Binder design against a Caldivirga glutaredoxin domain-containing protein

The surface this binder covers has three parts: a loop bearing a tryptophan, one face of a helix with both charged and hydrophobic side chains, and the edge of a strand. It belongs to a glutaredoxin domain-containing protein from an unclassified Caldivirga, and the sequence used may be just one domain. All structures and binding outcomes here are computed, not measured.

Target sequence: MEYGKPYKQPGSVPVAVEFVIITAQWEVGIGLVRHYCRALINRGFRCRLMMINEDNAKDLLIRYGVREGIVKIPLILMINSGGVRVMSIDDLREFTRG

Starting 94-residue minibinder: MSELLKAFLKAIEKGKIAKSKKEAEDLKKILEKLMKKAEKADEKGKKEIRREIIKYLIDFADKNELNGSEFSLKDIFEILGIDDESLKKLLKEQ

Predicted complex (target, then binder):
């Protein structure tokens, strides 16, 4: 499926996919990503919110969230058996509408 | 990010972050030691040390509660007084 298109899922779906969101307590959009993470859980998805002070969160940040010396948070990952997809906040919002 | 760096430097100057100044000095010593170690390491060792340095920088940004949705590792190096060539060498795989 092509990245960048809105995707809607019917109802509550048993999950082969996990969402991992990495941010910090001081990050300005933390309330918004907490909201989306809870909405995904209510829809039957697995969603984990991690803070950047966690060692395994740092490993994910280094692999997916550092580009040209800039660290961007929140880092939003959709993880399944086939790999990891980096999502924008807009992508996450579209998933939660659905 | 330069606006966040300016605000941080002002806070240090006014003594508002006395812990952060001591923390910054301690971190600089750690990073300089790690960068010297990386100079002598093979490519695998350099990669591992780079990850360790970046983890220290993430922790520094977290402890100082830098406002915003992104932060520059370069700006943290400037706060610490570490030169750009060391940074470029270390982060060229970013």
């Amino acid at each position: 499926m092509e990245y960048g298109k809105p995707y809607k899922q019917p109802g509550s779906v048993p999950v082969a996919v996990e969402f991992v969101i990495i941010t910090a307590q001081w990050e300005v959009g933390i309330g918004l990503v907490r909201h989306y993470c809870r909405a995904l859980i209510n829809r039957g998805f697995r969603c984990r919110l991690m803070m950047i002070n966690e060692d395994n969160a740092k490993d994910l940040l280094i692999r997916y969230g550092v580009r040209e010396g800039i660290v961007k948070i929140p880092l939003i990952l959709m993880i399944n058996s086939g790999g990891v997809r980096v999502m924008s906040i807009d992508d996450l919002r579209e998933f939660t509408r659905g | 990010m330069s606006e966040l760096l300016k605000a941080f430097l002002k806070a240090i100057e006014k003594g508002k972050i006395a812990k952060s100044k001591k923390e910054a000095e301690d971190l600089k010593k750690i990073l300089e030691k790690l960068m010297k170690k990386a100079e002598k390491a093979d490519e695998k060792g350099k990669k591992e040390i780079r990850r360790e340095i970046i983890k220290y920088l993430i922790d520094f940004a977290d402890k100082n509660e830098l406002n915003g949705s992104e932060f520059s590792l370069k700006d943290i190096f400037e706060i610490l007084g570490i030169d750009d060539e060391s940074l470029k060498k270390l982060l060229k795989e970013q």

The binder's third helix lies against the target's helix and reaches target W26. A loop then leads into a short strand, where binder F71 forms backbone hydrogen bonds with target V71. Each step makes substitutions in the binder and is compared with the current lead, initially the starting design.

The first step is E65N, at a loop glutamate that rests against target W26. Engineered into the starting design, it tightens predicted binding and is carried forward. The asparagine only grazes W26, so added contact is not the explanation. Removing a negative charge near a target loop that contains E27 may help.

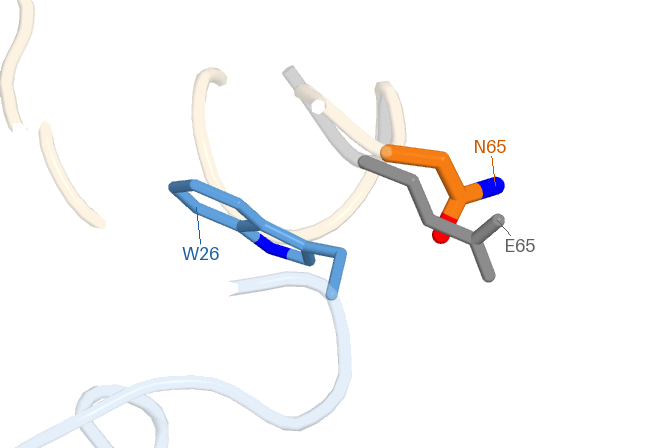
E65N beside target W26, with the old side chain gray, the new one orange and target residues blue. Here and below, any dashes link polar atoms that lie close in one sampled model; a bond that most other predictions lack is treated as absent in the text.

N65S replaces that lightly touching asparagine. The variant is predicted to bind about equally well, and N65 stays. Serine does pack against target W26, which suggests that either small, neutral polar residue serves here.

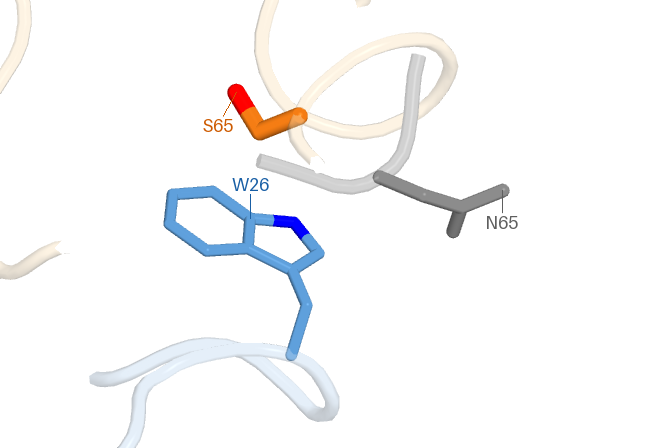
N65S beside target W26.

G68L alters a loop glycine that brushes target W26, E27 and V28. Applied to this lead, it is predicted to be detrimental and is dropped. Leucine makes only glancing contacts with target W26, I52, V71 and K72, so its bulk seems to buy no real packing.

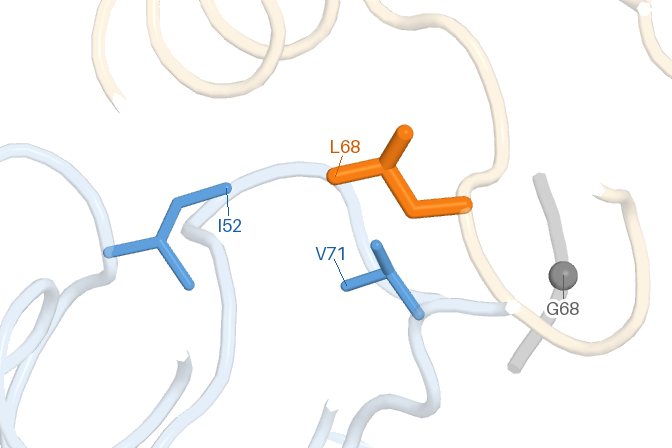
G68L near target I52 and V71, with the old binder laid onto the new pose.

Next comes D62K/E70L/F71H/L91I. Binder D62 hydrogen-bonds to target W26 and packs against I52; E70 lies on target I70 and K72; F71 pairs with target V71; and L91 skims target G69. Swapping in all four leaves a far weaker predicted binder, with no reliable placement on the target. The charge reversal at 62 and the more polar ring at 71 are plausible causes, though neither is isolated.

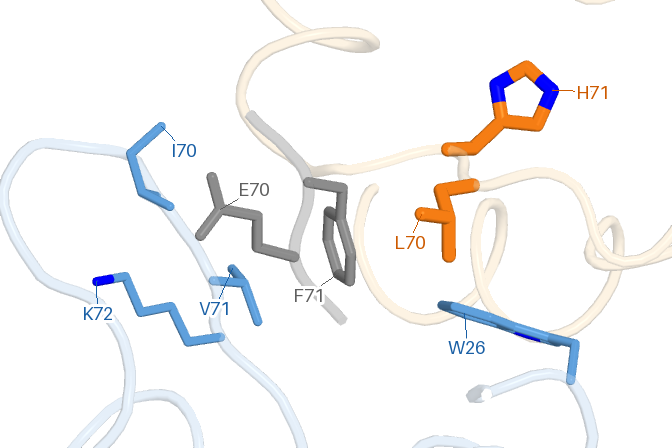
F71H and E70L near target W26, I70, V71 and K72, with the variant laid onto the earlier design's pose.

N64L changes a third-helix residue with no lasting target contact. Introduce it and the result is an improvement in predicted binding, so it joins the lead. Leucine makes no lasting contact either, and binder I58 loses its packing on target L61. The contacts do not explain the gain, but leucine favors helices more than asparagine does and may steady this one.

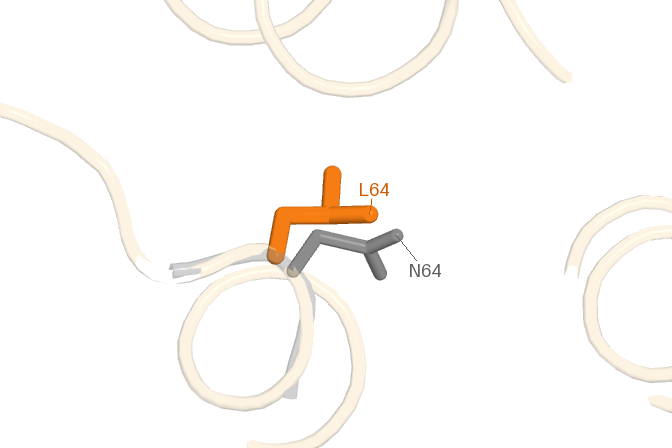
N64L, with no target residue close enough to draw.

In K55W/D59E/G68P/E93N, binder K55 starts out salt-bridged to target D55 and D59, and binder D59 to target K58. G68 has a backbone hydrogen bond with target V28, while E93 makes no stable contact. Together the substitutions greatly loosen predicted binding, and the complex cannot be modelled with confidence. Tryptophan cannot form the lysine's salt bridges, and proline restricts the loop and lacks a backbone NH; either could contribute.

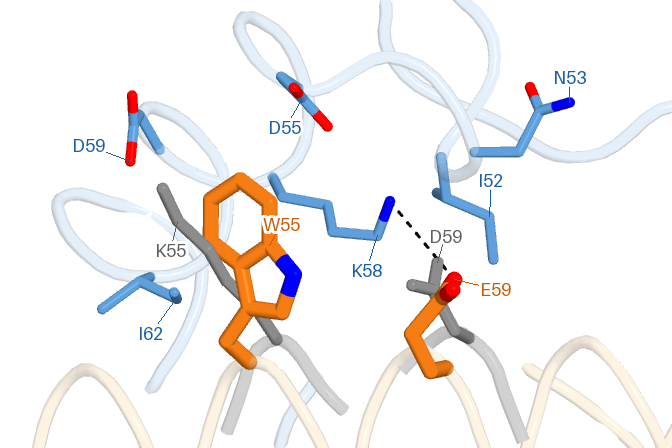
K55W and D59E near target D55, K58, D59 and I62.

I54L/E70F/F71Y/S72T mostly concerns the strand. Binder I54 sits on target I62, E70 on target I70 and K72, and F71 on target W26 and V71, while S72 grazes target G69 and I70. This variant is predicted to bind far worse. Y71 keeps the backbone pairing but loses W26, F70 packs only on K72, and binder K55 loses its contacts with target D55 and I62. New packing by binder T72 and I58 apparently does not compensate, though no one substitution can be blamed.

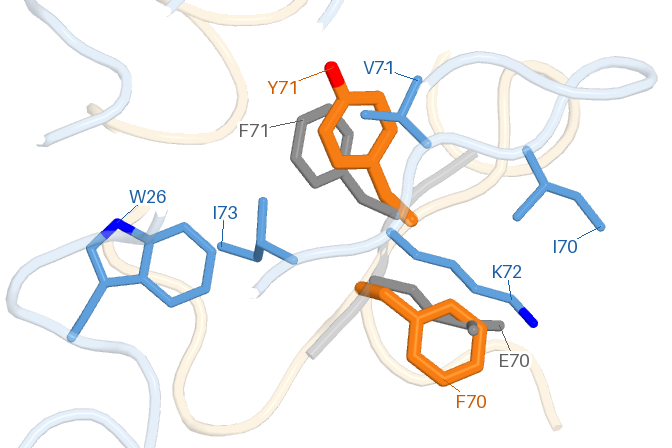
F71Y and E70F near target W26, I70, V71 and K72.

The next step is D59E/L66F/L73P/Q94V. Binder D59 pairs with target K58, L66 rests on target W26, and Q94 brushes target E68. L73 packs on target G69 and V71 and shares a backbone hydrogen bond with G69. The set is predicted to be highly detrimental. E59 and F66 keep their predecessors' contacts, but P73 only skims G69, and binder F71 comes off target W26. Proline, which cannot donate a backbone hydrogen bond, is the likeliest culprit.

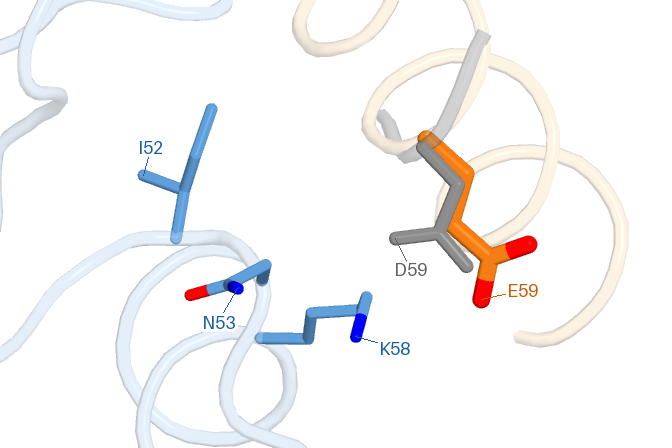
D59E near target I52, N53 and K58.

I54W/I58W/N65F/S69G replaces the binder isoleucines that cover target I62, I52 and K58, the asparagine near target W26, and a serine hydrogen-bonded to target E27 and I73. Swapping these in gives a much weaker predicted binder with no dependable pose. Two tryptophans may be too bulky to fit between the helices, although the loop substitutions could also matter.

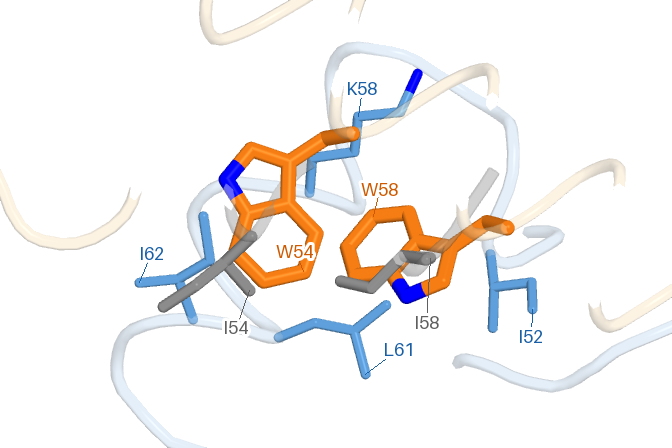
I58W and I54W near target I52, K58, L61 and I62.

D62W replaces just the aspartate that makes two hydrogen bonds with target W26 and packs on I52. What follows is a decline in predicted binding. Tryptophan keeps the backbone hydrogen bond and packs against target Q25, I52 and N53, but the side-chain hydrogen bond goes, as does the bridge from binder K55 to target D55. A small hydrogen-bond acceptor seems to suit this spot better than extra surface.

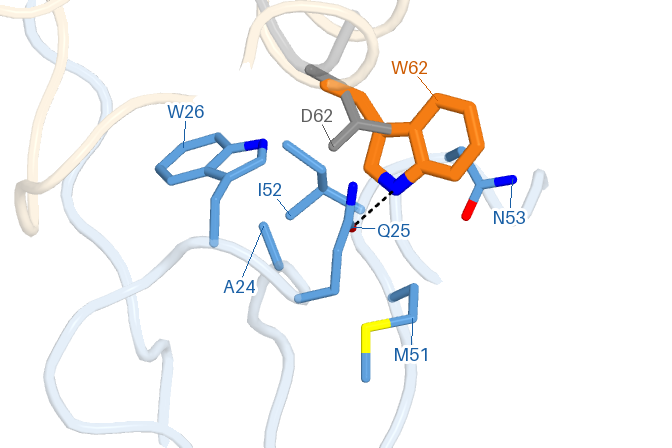
D62W among target Q25, W26, I52 and N53.

R51N/D59S/D62G/F71Y alters two salt bridges, binder R51 to target D59 and binder D59 to target K58, along with the D62 and F71 contacts on target W26. Built into the current lead, it sharply loosens predicted binding, and no trustworthy complex emerges. Removing several polar contacts at once is a likely reason, and glycine may also weaken the helix.

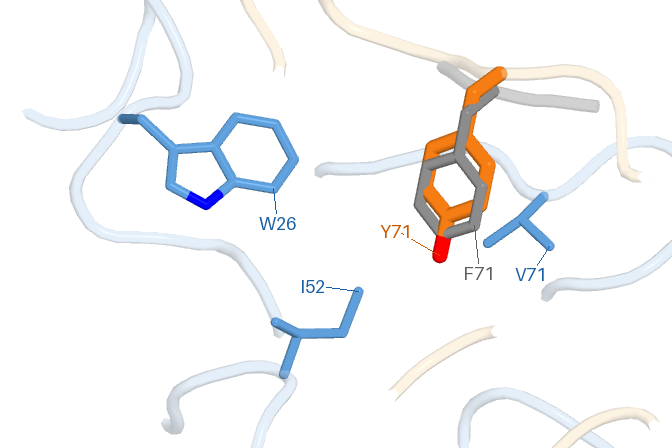
F71Y near target W26, I52 and V71.

E23I lies in the binder's second helix, where the glutamate has no persistent target contact. The variant is expected to bind about equally well and is not kept. Isoleucine also stays clear of the target, which probably explains the indifference.

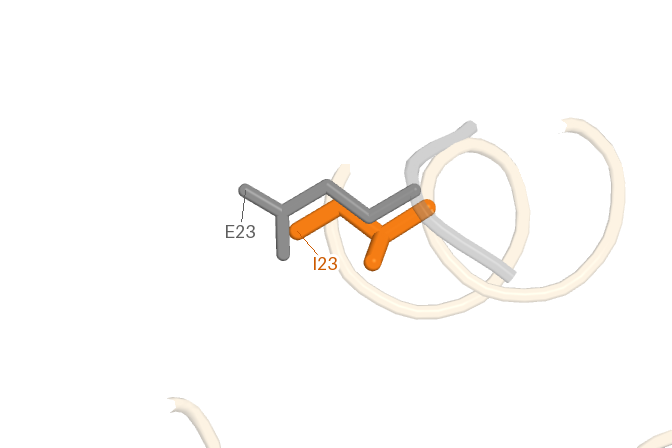
E23I, with no target residue close enough to draw.

I54V trims a methyl group from a side chain resting on target I62. It is predicted to be neutral, and I54 stays. Valine still packs on I62, so a slightly smaller branched hydrophobe appears sufficient.

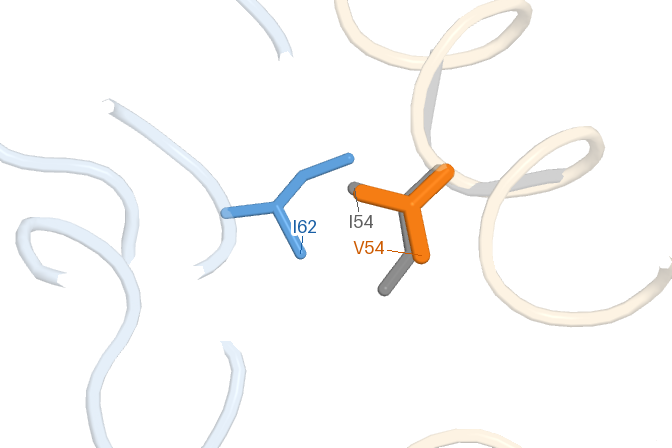
I54V against target I62.

In R51D/S69R/K74E/L91I, binder R51 begins with a salt bridge to target D59, and S69 with hydrogen bonds to target E27 and I73. K74 brushes target G69, and L91 has no regular contact. Swapping in the four yields a stronger predicted binder, which becomes the current lead. R69 keeps the backbone bond with I73, forms a salt bridge with E27 and packs on target V28. D51 packs on target I62, binder K92 reaches target E68, and binder K55 loses target D55. Arginine beside an acidic residue is an attractive explanation, but the credit belongs to the set.

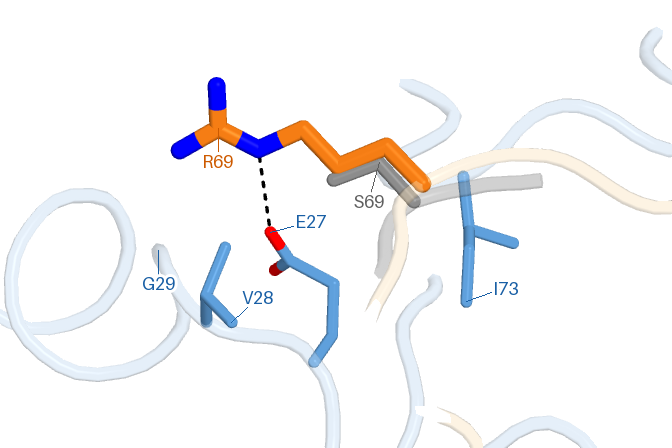
S69R near target E27, V28, G29 and I73.

D51E/N65H/E70N/S72T changes the binder residues on target I62, near W26, on I70 and K72, and near G69, respectively. Introducing them brings a decline in predicted binding. N70 trades its packing for a hydrogen bond to the backbone of target I73, binder R69 loses its own bond to I73, and binder K92 leaves target E68. These losses may outweigh new contacts elsewhere, including those with target V66.

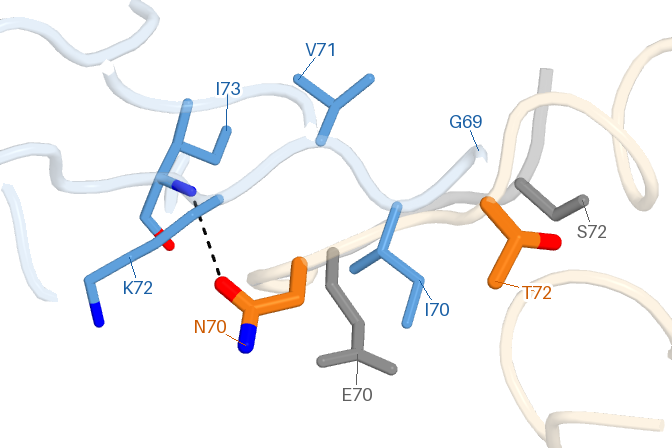
E70N and S72T along target G69, I70, V71, K72 and I73.

S2T, near the binder's N-terminus, replaces a serine without any sustained target contact. Engineered into the current lead, it preserves predicted binding and is not adopted. Threonine makes no contact either, as suits a conservative change off the interface.

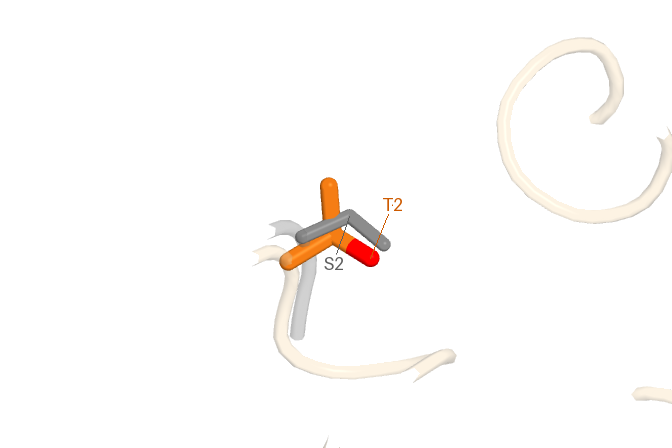
S2T, with no target residue close enough to draw.

K55Y/L66F/R69E/E70D touches all three parts of the site. Binder K55 bridges to target D59, L66 packs on target W26, R69 pairs with target E27, and E70 lies on target I70 and K72. The variant is predicted to bind about as well, and the lead is unchanged. E69 puts like charges close together at E27, and binder D62 loses its backbone bond to W26. However, Y55 hydrogen-bonds to target D55, D70 to the backbone of target I73, and binder G68 to target V28. Gains may offset losses, and the two salt bridges appear replaceable in this combination.

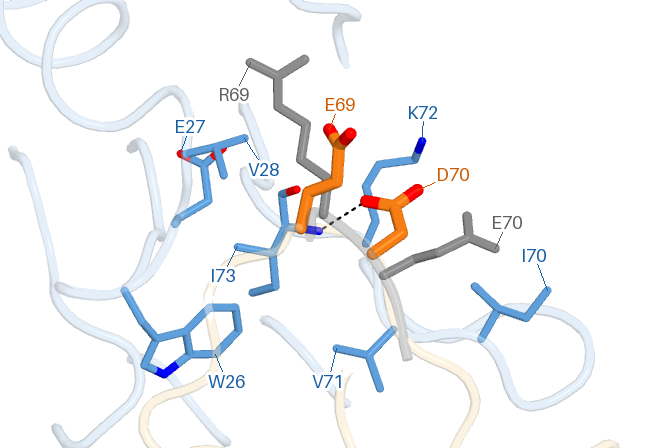
R69E and E70D near target E27, V28, K72 and I73.

G68L returns on the current lead, where the glycine lightly touches target W26 and E27. This time it is predicted to be neutral, and glycine stays. Leucine merely grazes target W26, E27 and I73. Its cost seems to depend on the surrounding residues, and in neither setting does it find firm packing.

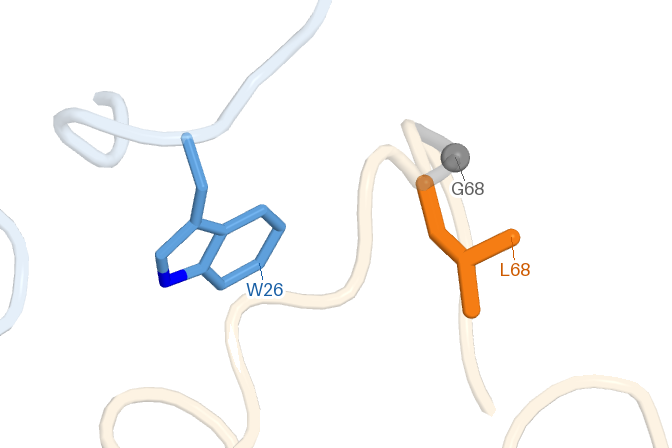
G68L beside target W26.

I58A/D59E/D62V/L66I changes the binder's contacts with target I52 and K58 at positions 58 and 59, and with target W26 at 62 and 66. Swapping in this group leaves a far weaker predicted binder that finds no convincing pose. Alanine removes hydrophobic bulk and valine cannot make the aspartate's side-chain hydrogen bond, so the center of the interface probably suffers twice.

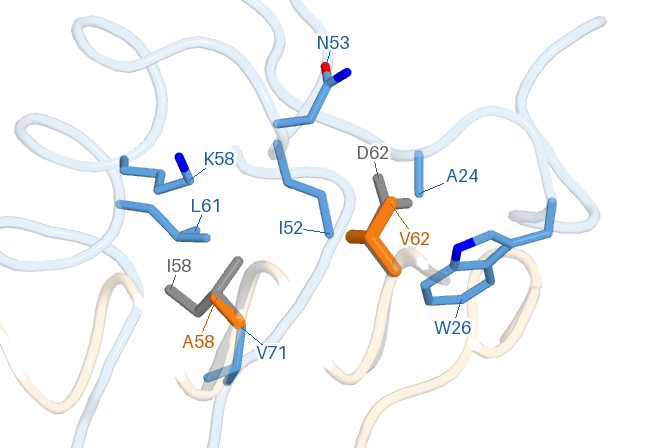
D62V and I58A near target W26, I52, K58 and L61, with the variant laid onto the earlier design's pose.

The best design overall carries R51D/N64L/E65N/S69R/K74E/L91I. It is predicted to bind far better than the starting design, with a confidently modelled interface.

Final sequence: MSELLKAFLKAIEKGKIAKSKKEAEDLKKILEKLMKKAEKADEKGKKEIRDEIIKYLIDFADKLNLNGREFSLEDIFEILGIDDESLKKLIKEQ

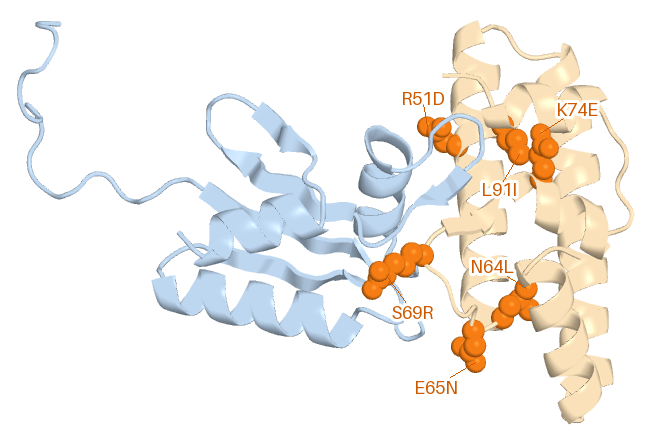
The final complex, with the target pale blue, the binder pale orange and side chains that differ from the start as orange spheres.

The predictions favor a binder that holds all three parts of this surface. Against the target's helix, they favor moderate-sized hydrophobes: isoleucine or valine at binder 54 on target I62, and isoleucine at 58 on target I52 and K58. An acid at binder 59 complements target K58. Around target W26, they favor aspartate at binder 62 for hydrogen bonding, a small neutral residue at 65 and a hydrophobe at 66. Along the strand, binder F71 and L73 supply both packing and backbone hydrogen bonds to target V71 and G69, with an acid at 70 beside target K72. Evidence for I58, D59, L66, E70, F71 and L73 comes only from contacts and grouped substitutions.

Lysine at binder 55 and arginine at 69 suit the nearby target acids but do not appear indispensable, and leucine at 64 helps without a lasting contact. The predictions argue against tryptophan at 62 and offer no reward for leucine at 68. Less certainly, they discourage bulky aromatics at 54 and 58, proline at 68 or 73, more polar rings at 71, and removing several central contacts at once.